Design review of a minibinder against a mycobacterial ESAT-6-like protein

The target is an ESAT-6-like protein from Mycobacteriaceae, with the sequence: MIDRLVFDREHIDNTSRTLTEYSDQVSEAVHKVTAEVDRSEQSFQGVAGDQFRENTREWLKAAAELKDVLGEMSKWLSGVGQTYDDARAINRSMFD

The starting binder is a 63-residue minibinder: MMLGNKLMKEAAKTVKRNWRRLKKDIEDNGIDPDVAIDALARILEEIKEELDEIEEEEKEKDE

Modelled complex:
């Protein structure tokens, strides 16, 4: 069905945009949290400061794992987009 | 921070497990791309809820 093929391409584009948005959000959060850890070494010392930094390192590790999965999803989705482009003989790139 | 840390860890585990399962189903069973994209979108909705909660917590602490 022609409408379904056009709709499928649009769905791929929307999902790719969402993936990029979420990956950017995770990267921004990681950047902010890393900066807070660096600042806290000079201004927030003692047992409470050590606990803050330890908990925050666990958070950063989890965020990195999440970003890796988002990247795998993005790669797969790009491959699906290419497959649809090849099948339709449409020379279009949604991110160029 | 404790709540946001727990949510991020659980989100990473759940998303990773769901994605591995979906990817394996696609490779083994040849799932319709439309069905696979819908499943991916559902995983993203779970991620969005966690990211929104984390972002709100960081705004409260951003001073």
């Amino acid at each position: 069905m022609i409408d379904r093929l056009v709709f499928d391409r649009e769905h791929i584009d929307n999902t790719s945009r969402t993936l990029t948005e979420y990956s950017d959000q995770v990267s921004e959060a990681v950047h902010k949290v890393t900066a807070e850890v660096d600042r806290s070494e000079q201004s927030f010392q003692g047992v409470a400061g050590d606990q803050f930094r330890e908990n925050t390192r666990e958070w950063l590790k989890a965020a990195a794992e999440l970003k890796d999965v988002l990247g795998e999803m993005s790669k797969w989705l790009s491959g699906v987009g290419q497959t649809y482009d090849d099948a339709r003989a449409i020379n279009r790139s949604m991110f160029d | 921070m404790m709540l946001g840390n727990k949510l991020m860890k659980e989100a990473a585990k759940t998303v990773k497990r769901n994605w591995r399962r979906l990817k394996k189903d696609i490779e083994d069973n040849g799932i319709d791309p439309d069905v696979a994209i819908d499943a991916l979108a559902r995983i993203l909705e779970e991620i969005k809820e966690e990211l929104d909660e984390i972002e709100e917590e960081e705004k409260e602490k951003d001073e």

Every structure and every change in binding described here is computed, not measured.

Design 1 builds the binder mutations W19N/L44V/E58M into the starting sequence, the initial running best, and is predicted to be the weaker binder. Beforehand, W19 lies against target V69, M73 and W76 and hydrogen-bonds to target E72. L44 rests on target T18, L19 and Y22, while binder E58 only grazes the surface. The variant cannot be placed reliably on the target. Lost hydrophobic bulk at 19 and 44 is a plausible cause, though no mutation is isolated.

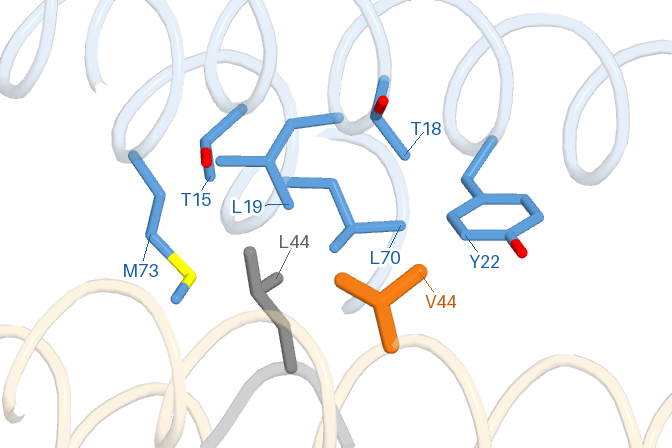
L44V among target T18, L19, Y22 and M73, with the old side chain in gray, the new one in orange and target residues in blue. Here and below, any dashes link polar atoms that lie close in one sampled model; the description keeps to bonds found in a majority of the models.

For design 2, G4E/A12L/A36S, the predicted outcome is a loss of affinity. The original residues are all small: G4 lies in a loop near target W59, A12 in the first helix against target L66, and A36 in the second helix against target W76. No dependable bound structure emerges, so the contacts cannot show which mutation matters.

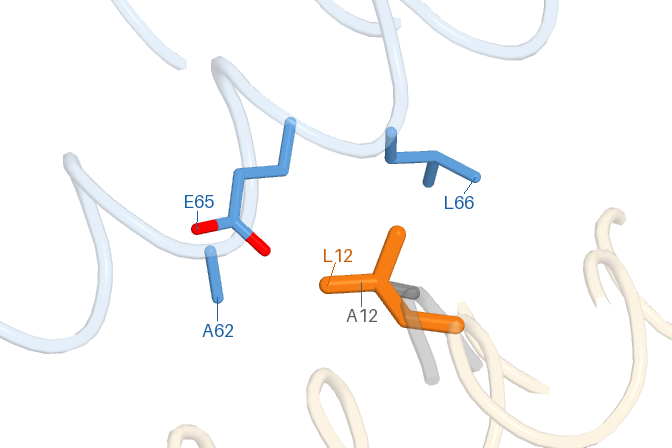
A12L beside target A62, E65 and L66.

With design 3, V15M/L44W/I54T, modelled binding deteriorates relative to the running best. V15 originally meets target L66 and V69, and I54 meets target W59. The variant's position is uncertain. A tryptophan at 44 may crowd target L19 and Y22, and threonine offers target W59 less nonpolar surface, but both explanations are inferences.

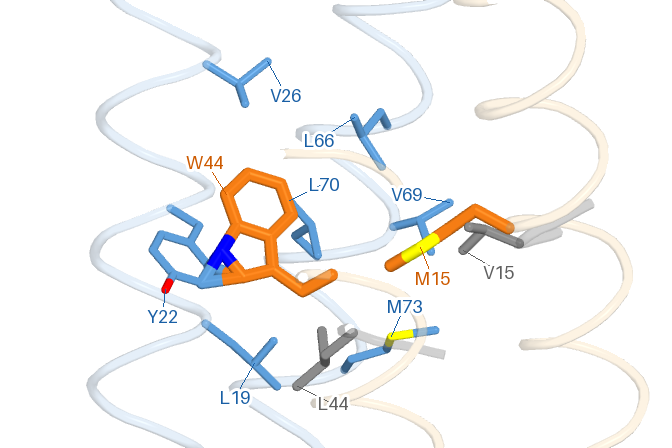
L44W and V15M with target L19, Y22, L66, V69 and M73.

The I37M/L44M/L51F mutations of design 4 reduce predicted affinity. In the running best, these second-helix residues follow a strip of the target from H11 and I12 through L19 to Y22 and V26. Again there is no trustworthy model of the new contacts. All the replacements are hydrophobic, which suggests that this strip is sensitive to shape as well as polarity.

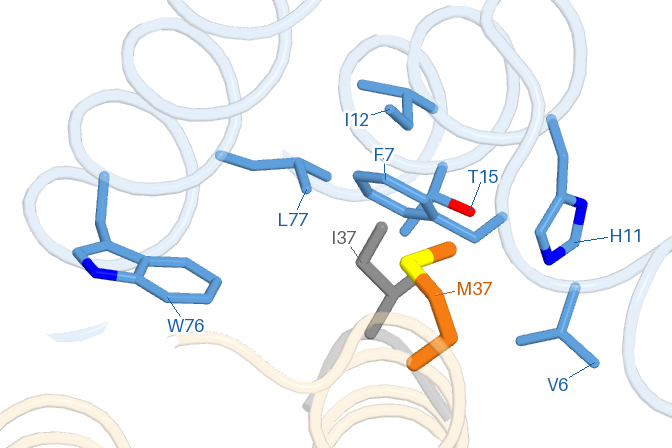
I37M among target F7, H11, I12, W76 and L77.

Design 5, D38I, is expected to associate about as readily as the running best. D38 gives up its hydrogen bond to target H11, and the isoleucine finds no lasting partner. Nearby, binder D34 and I37 pick up target F7, I37 leaves target I12, and D34 no longer sits close to the like charge of target D8. Either the hydrogen bond is worth little or these shifts offset its loss. The starting sequence remains the running best.

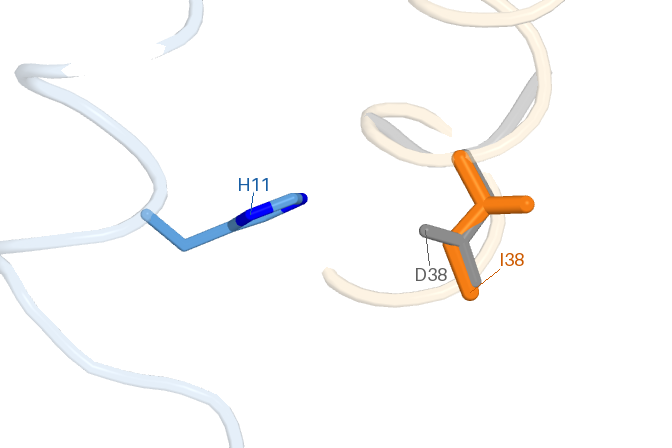
D38I next to target H11.

Owing to E58L, the modelled complex of design 6 strengthens greatly. Near the end of the second helix, the glutamate only brushes target A29, V33 and W59, whereas leucine settles onto A29. Elsewhere, binder L44 gains target M73, while binder L40 and K48 lose target T15 and Y22 respectively. A carboxylate is costly to strip of water beside nonpolar groups, so the likely benefit is a better chemical match to this patch. E58L is carried forward.

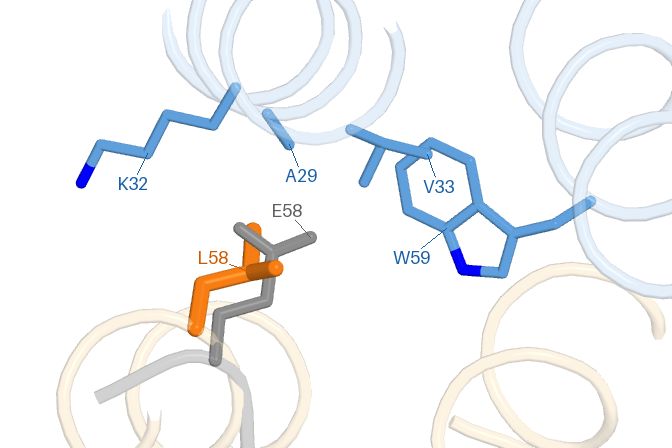
E58L facing target A29, K32, V33 and W59.

Design 7 adds G4L/P33D/D34A to the new running best and is predicted to bind with about the same strength. L4 makes a backbone hydrogen bond to target W59, D33 sits more firmly on target V80 than the proline does, and A34 removes a negative charge beside target D8. Binder M8 gains target L66, while binder L44 loses target M73. These mostly attractive changes bring no net gain, and the mutations are not kept.

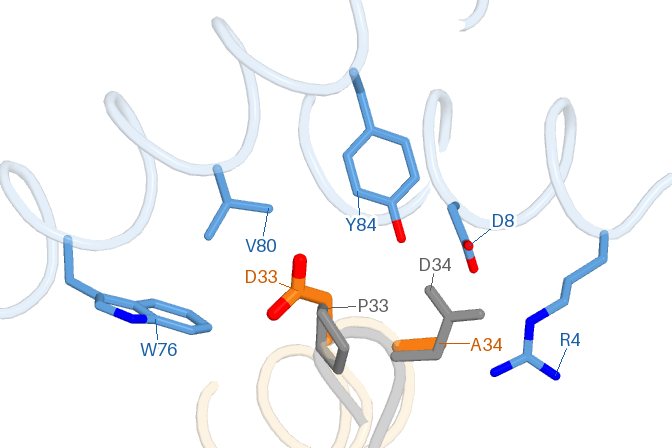
D34A and P33D near target R4, D8 and V80.

For design 8, V15A/P33D/D34A, the prediction is a gain of affinity. Alanine at 15 largely withdraws from target L66, V69 and M73. At the start of the second helix, D33 rests on target F7 and V80, and A34 trades the repulsive approach to target D8 for contact with F7. Binder L40 and K48 recover target T15 and Y22, although binder I43 and L44 lose target M73. Because design 7 shares P33D/D34A, the difference could reflect a benefit from V15A, a cost from G4L, or both. All three mutations enter the running best.

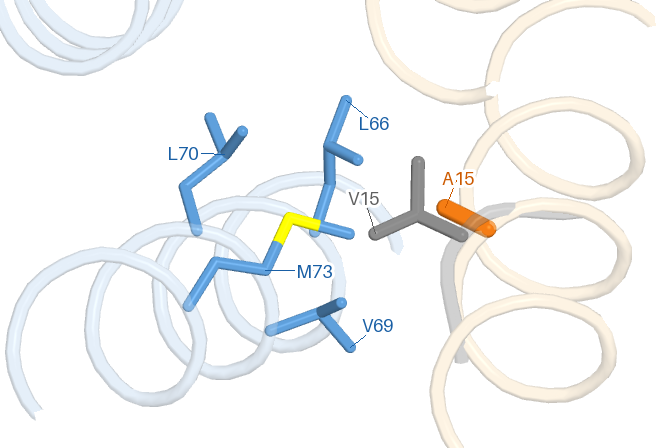
V15A opposite target L66, V69, L70 and M73.

With design 9, A36Q, computed binding deteriorates sharply. A36 lies directly against target W76, and the glutamine variant has no reliable bound arrangement. Here a single mutation is responsible. The helix probably passes so close to the indole ring that a methyl group fits and a longer, polar side chain does not. A36S in design 2 is consistent with a preference for alanine, though it comes with other mutations.

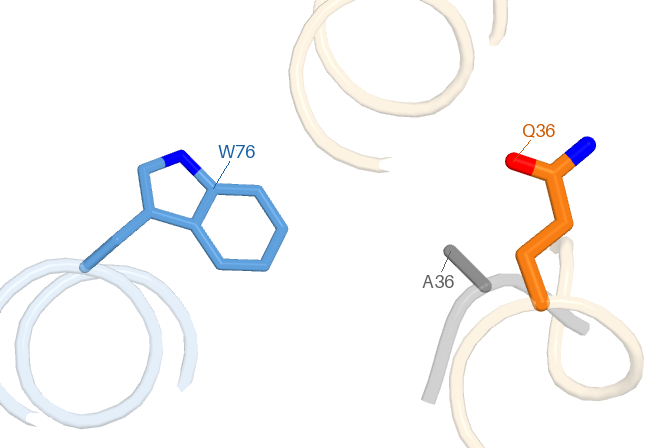
A36Q beside target W76.

The E10K/I37L/L58M mutations of design 10 enhance predicted affinity. Position 10 has no stable contact with either side chain. L37 keeps target F7 and H11 but exchanges target W76 and L77 for I12 and T15. M58 keeps target A29 and reaches K32 in place of V33. Binder L3 and N5 also come to rest on target W59, although hydrogen bonds to that residue are lost. Improved hydrophobic fit is a reasonable reading, but the credit cannot be divided. This becomes the running best.

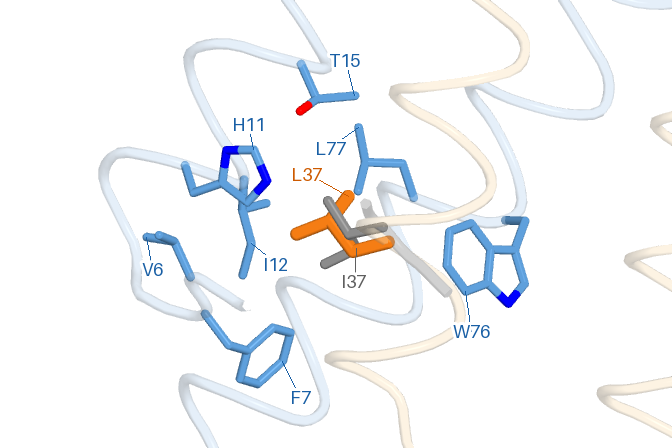
I37L among target F7, H11, I12, T15, W76 and L77.

Design 11, E55A, is modelled to associate about as readily as the running best and is not kept. Alanine removes the hydrogen bond from this second-helix position to target Q25 and puts nothing in its place. Water may satisfy these polar groups about as well as they satisfy each other.

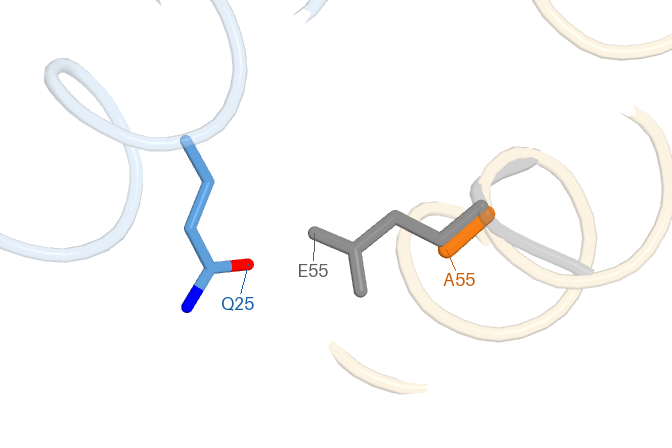
E55A next to target Q25.

With G4L alone, the predicted complex of design 12 weakens. Glycine only skims target N55 and W59, while leucine lies on W59 and forms a backbone hydrogen bond to it. However, binder M2 loses target F52 and binder L3 loses target W59, so the new contact seems to come at the expense of its neighbours in the loop. The other mutations in design 7 may mask a similar cost.

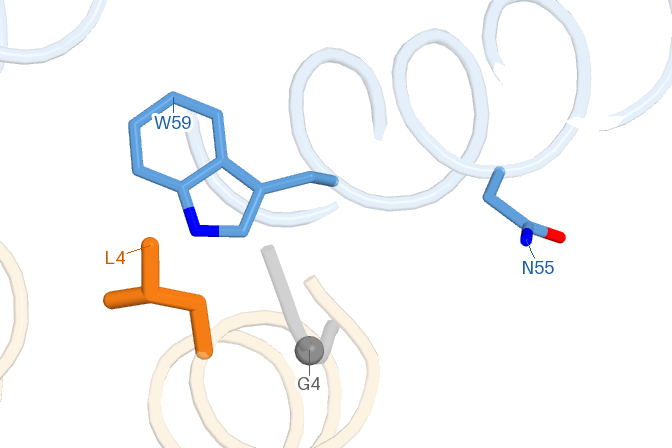
G4L with target N55 and W59.

Design 13 builds V35D into the running best and is predicted to be neither clearly stronger nor weaker. The valine has only a glancing contact with target L5, and the aspartate has no persistent one. The position appears peripheral enough to accept a charge, and valine stays.

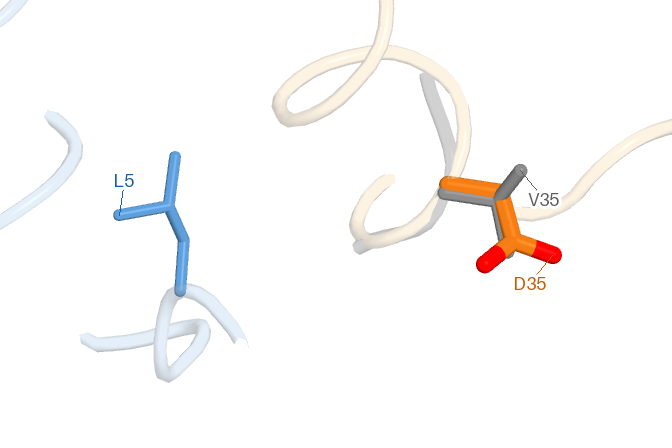
V35D near target L5.

For design 14, A12K, the predicted outcome is essentially no change in affinity. Lysine retains the contacts with target A62 and L66 and adds a salt bridge to target E65. Binder N5 gains a hydrogen bond to the backbone of target W59, and binder A15 gains target V69. The cost of desolvating and ordering a lysine may cancel the attraction. The mutation is not kept, but it shows that position 12 can accommodate a long side chain.

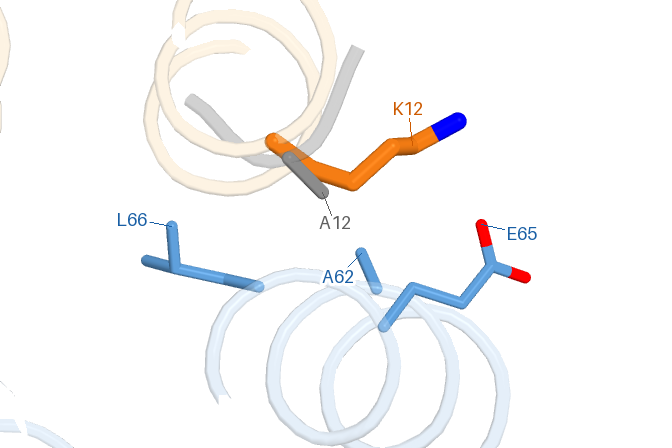
A12K beside target A62, E65 and L66.

With design 15, M1N/A12P/L44A, modelled binding deteriorates severely. Position 1 loses target E36, and position 44 loses target L19 while keeping Y22. Binder L3 and N5 come off target W59, and new contacts from binder I43 and I47 do not compensate. P12 still touches target A62 and L66, but proline lacks the amide hydrogen that a helix needs. Helix strain and a gap at 44 are both plausible causes.

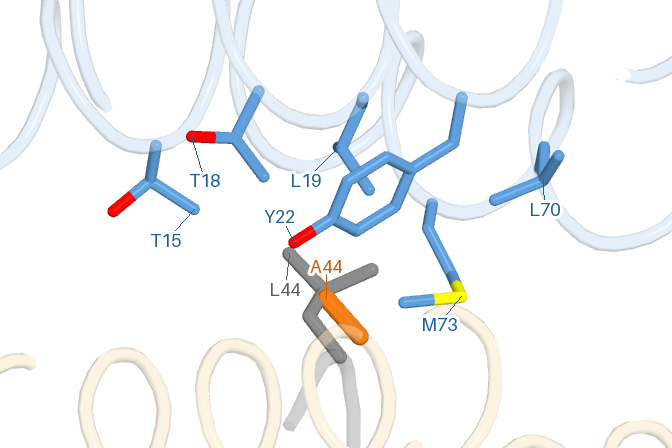
L44A among target T18, L19, Y22 and M73.

The K16S mutation of design 16 is roughly neutral for predicted affinity and is not adopted. Lysine leans on target V69, which serine hardly reaches. Binder N5 gains a hydrogen bond to the backbone of target W59, while binder M2 loses target F52. The lysine contact appears dispensable.

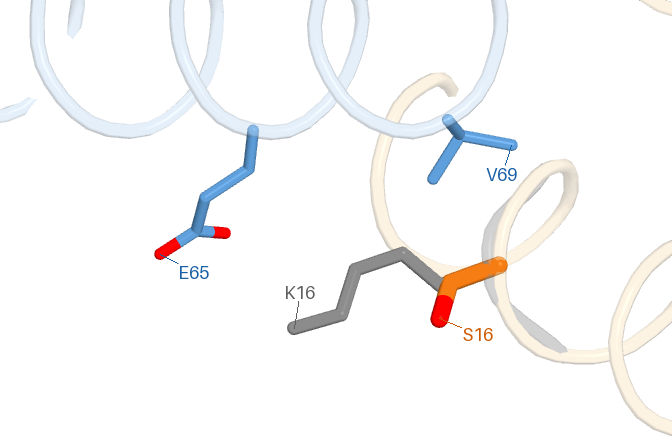
K16S near target E65 and V69.

The overall best is design 10, which carries E10K/V15A/P33D/D34A/I37L/E58M relative to the start. Its interface is modelled with confidence, and it is predicted to bind far better than the starting binder.

Its sequence is: MMLGNKLMKKAAKTAKRNWRRLKKDIEDNGIDDAVALDALARILEEIKEELDEIEEEMKEKDE

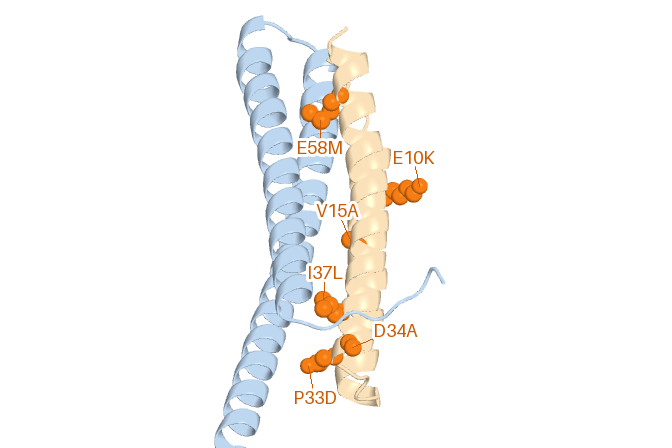
The whole final complex, with the target in pale blue, the binder in pale orange and the side chains that differ from the start as orange spheres.

The predictions favor a long, mostly hydrophobic face spread over both binder helices. On the first, M8 and A12 cover the target from W59 to L66, and the large aromatic W19 spans target V69, E72, M73 and W76. On the second, L37, L40, L44 and L51 follow the target from F7 to Y22, with L40 also reaching target M73 and W76. The clearest preferences, each supported by a single mutation, are a nonpolar side chain at binder 58 against target A29 and a small one, alanine, at binder 36 against target W76. Alanine at binder 15, aspartate at 33, an uncharged residue at 34 near target D8, leucine at 37 and methionine over leucine at 58 are favored only as parts of combinations.

The predictions argue against glutamine at binder 36 and against leucine in place of the loop glycine at 4. With less certainty, they disfavor proline within the first helix and any replacement tried for L44, all tested alongside other mutations. Polar contacts appear to offer little leverage: removing the hydrogen bonds at binder 38 or 55, or adding a salt bridge at 12, leaves predicted binding about where it is.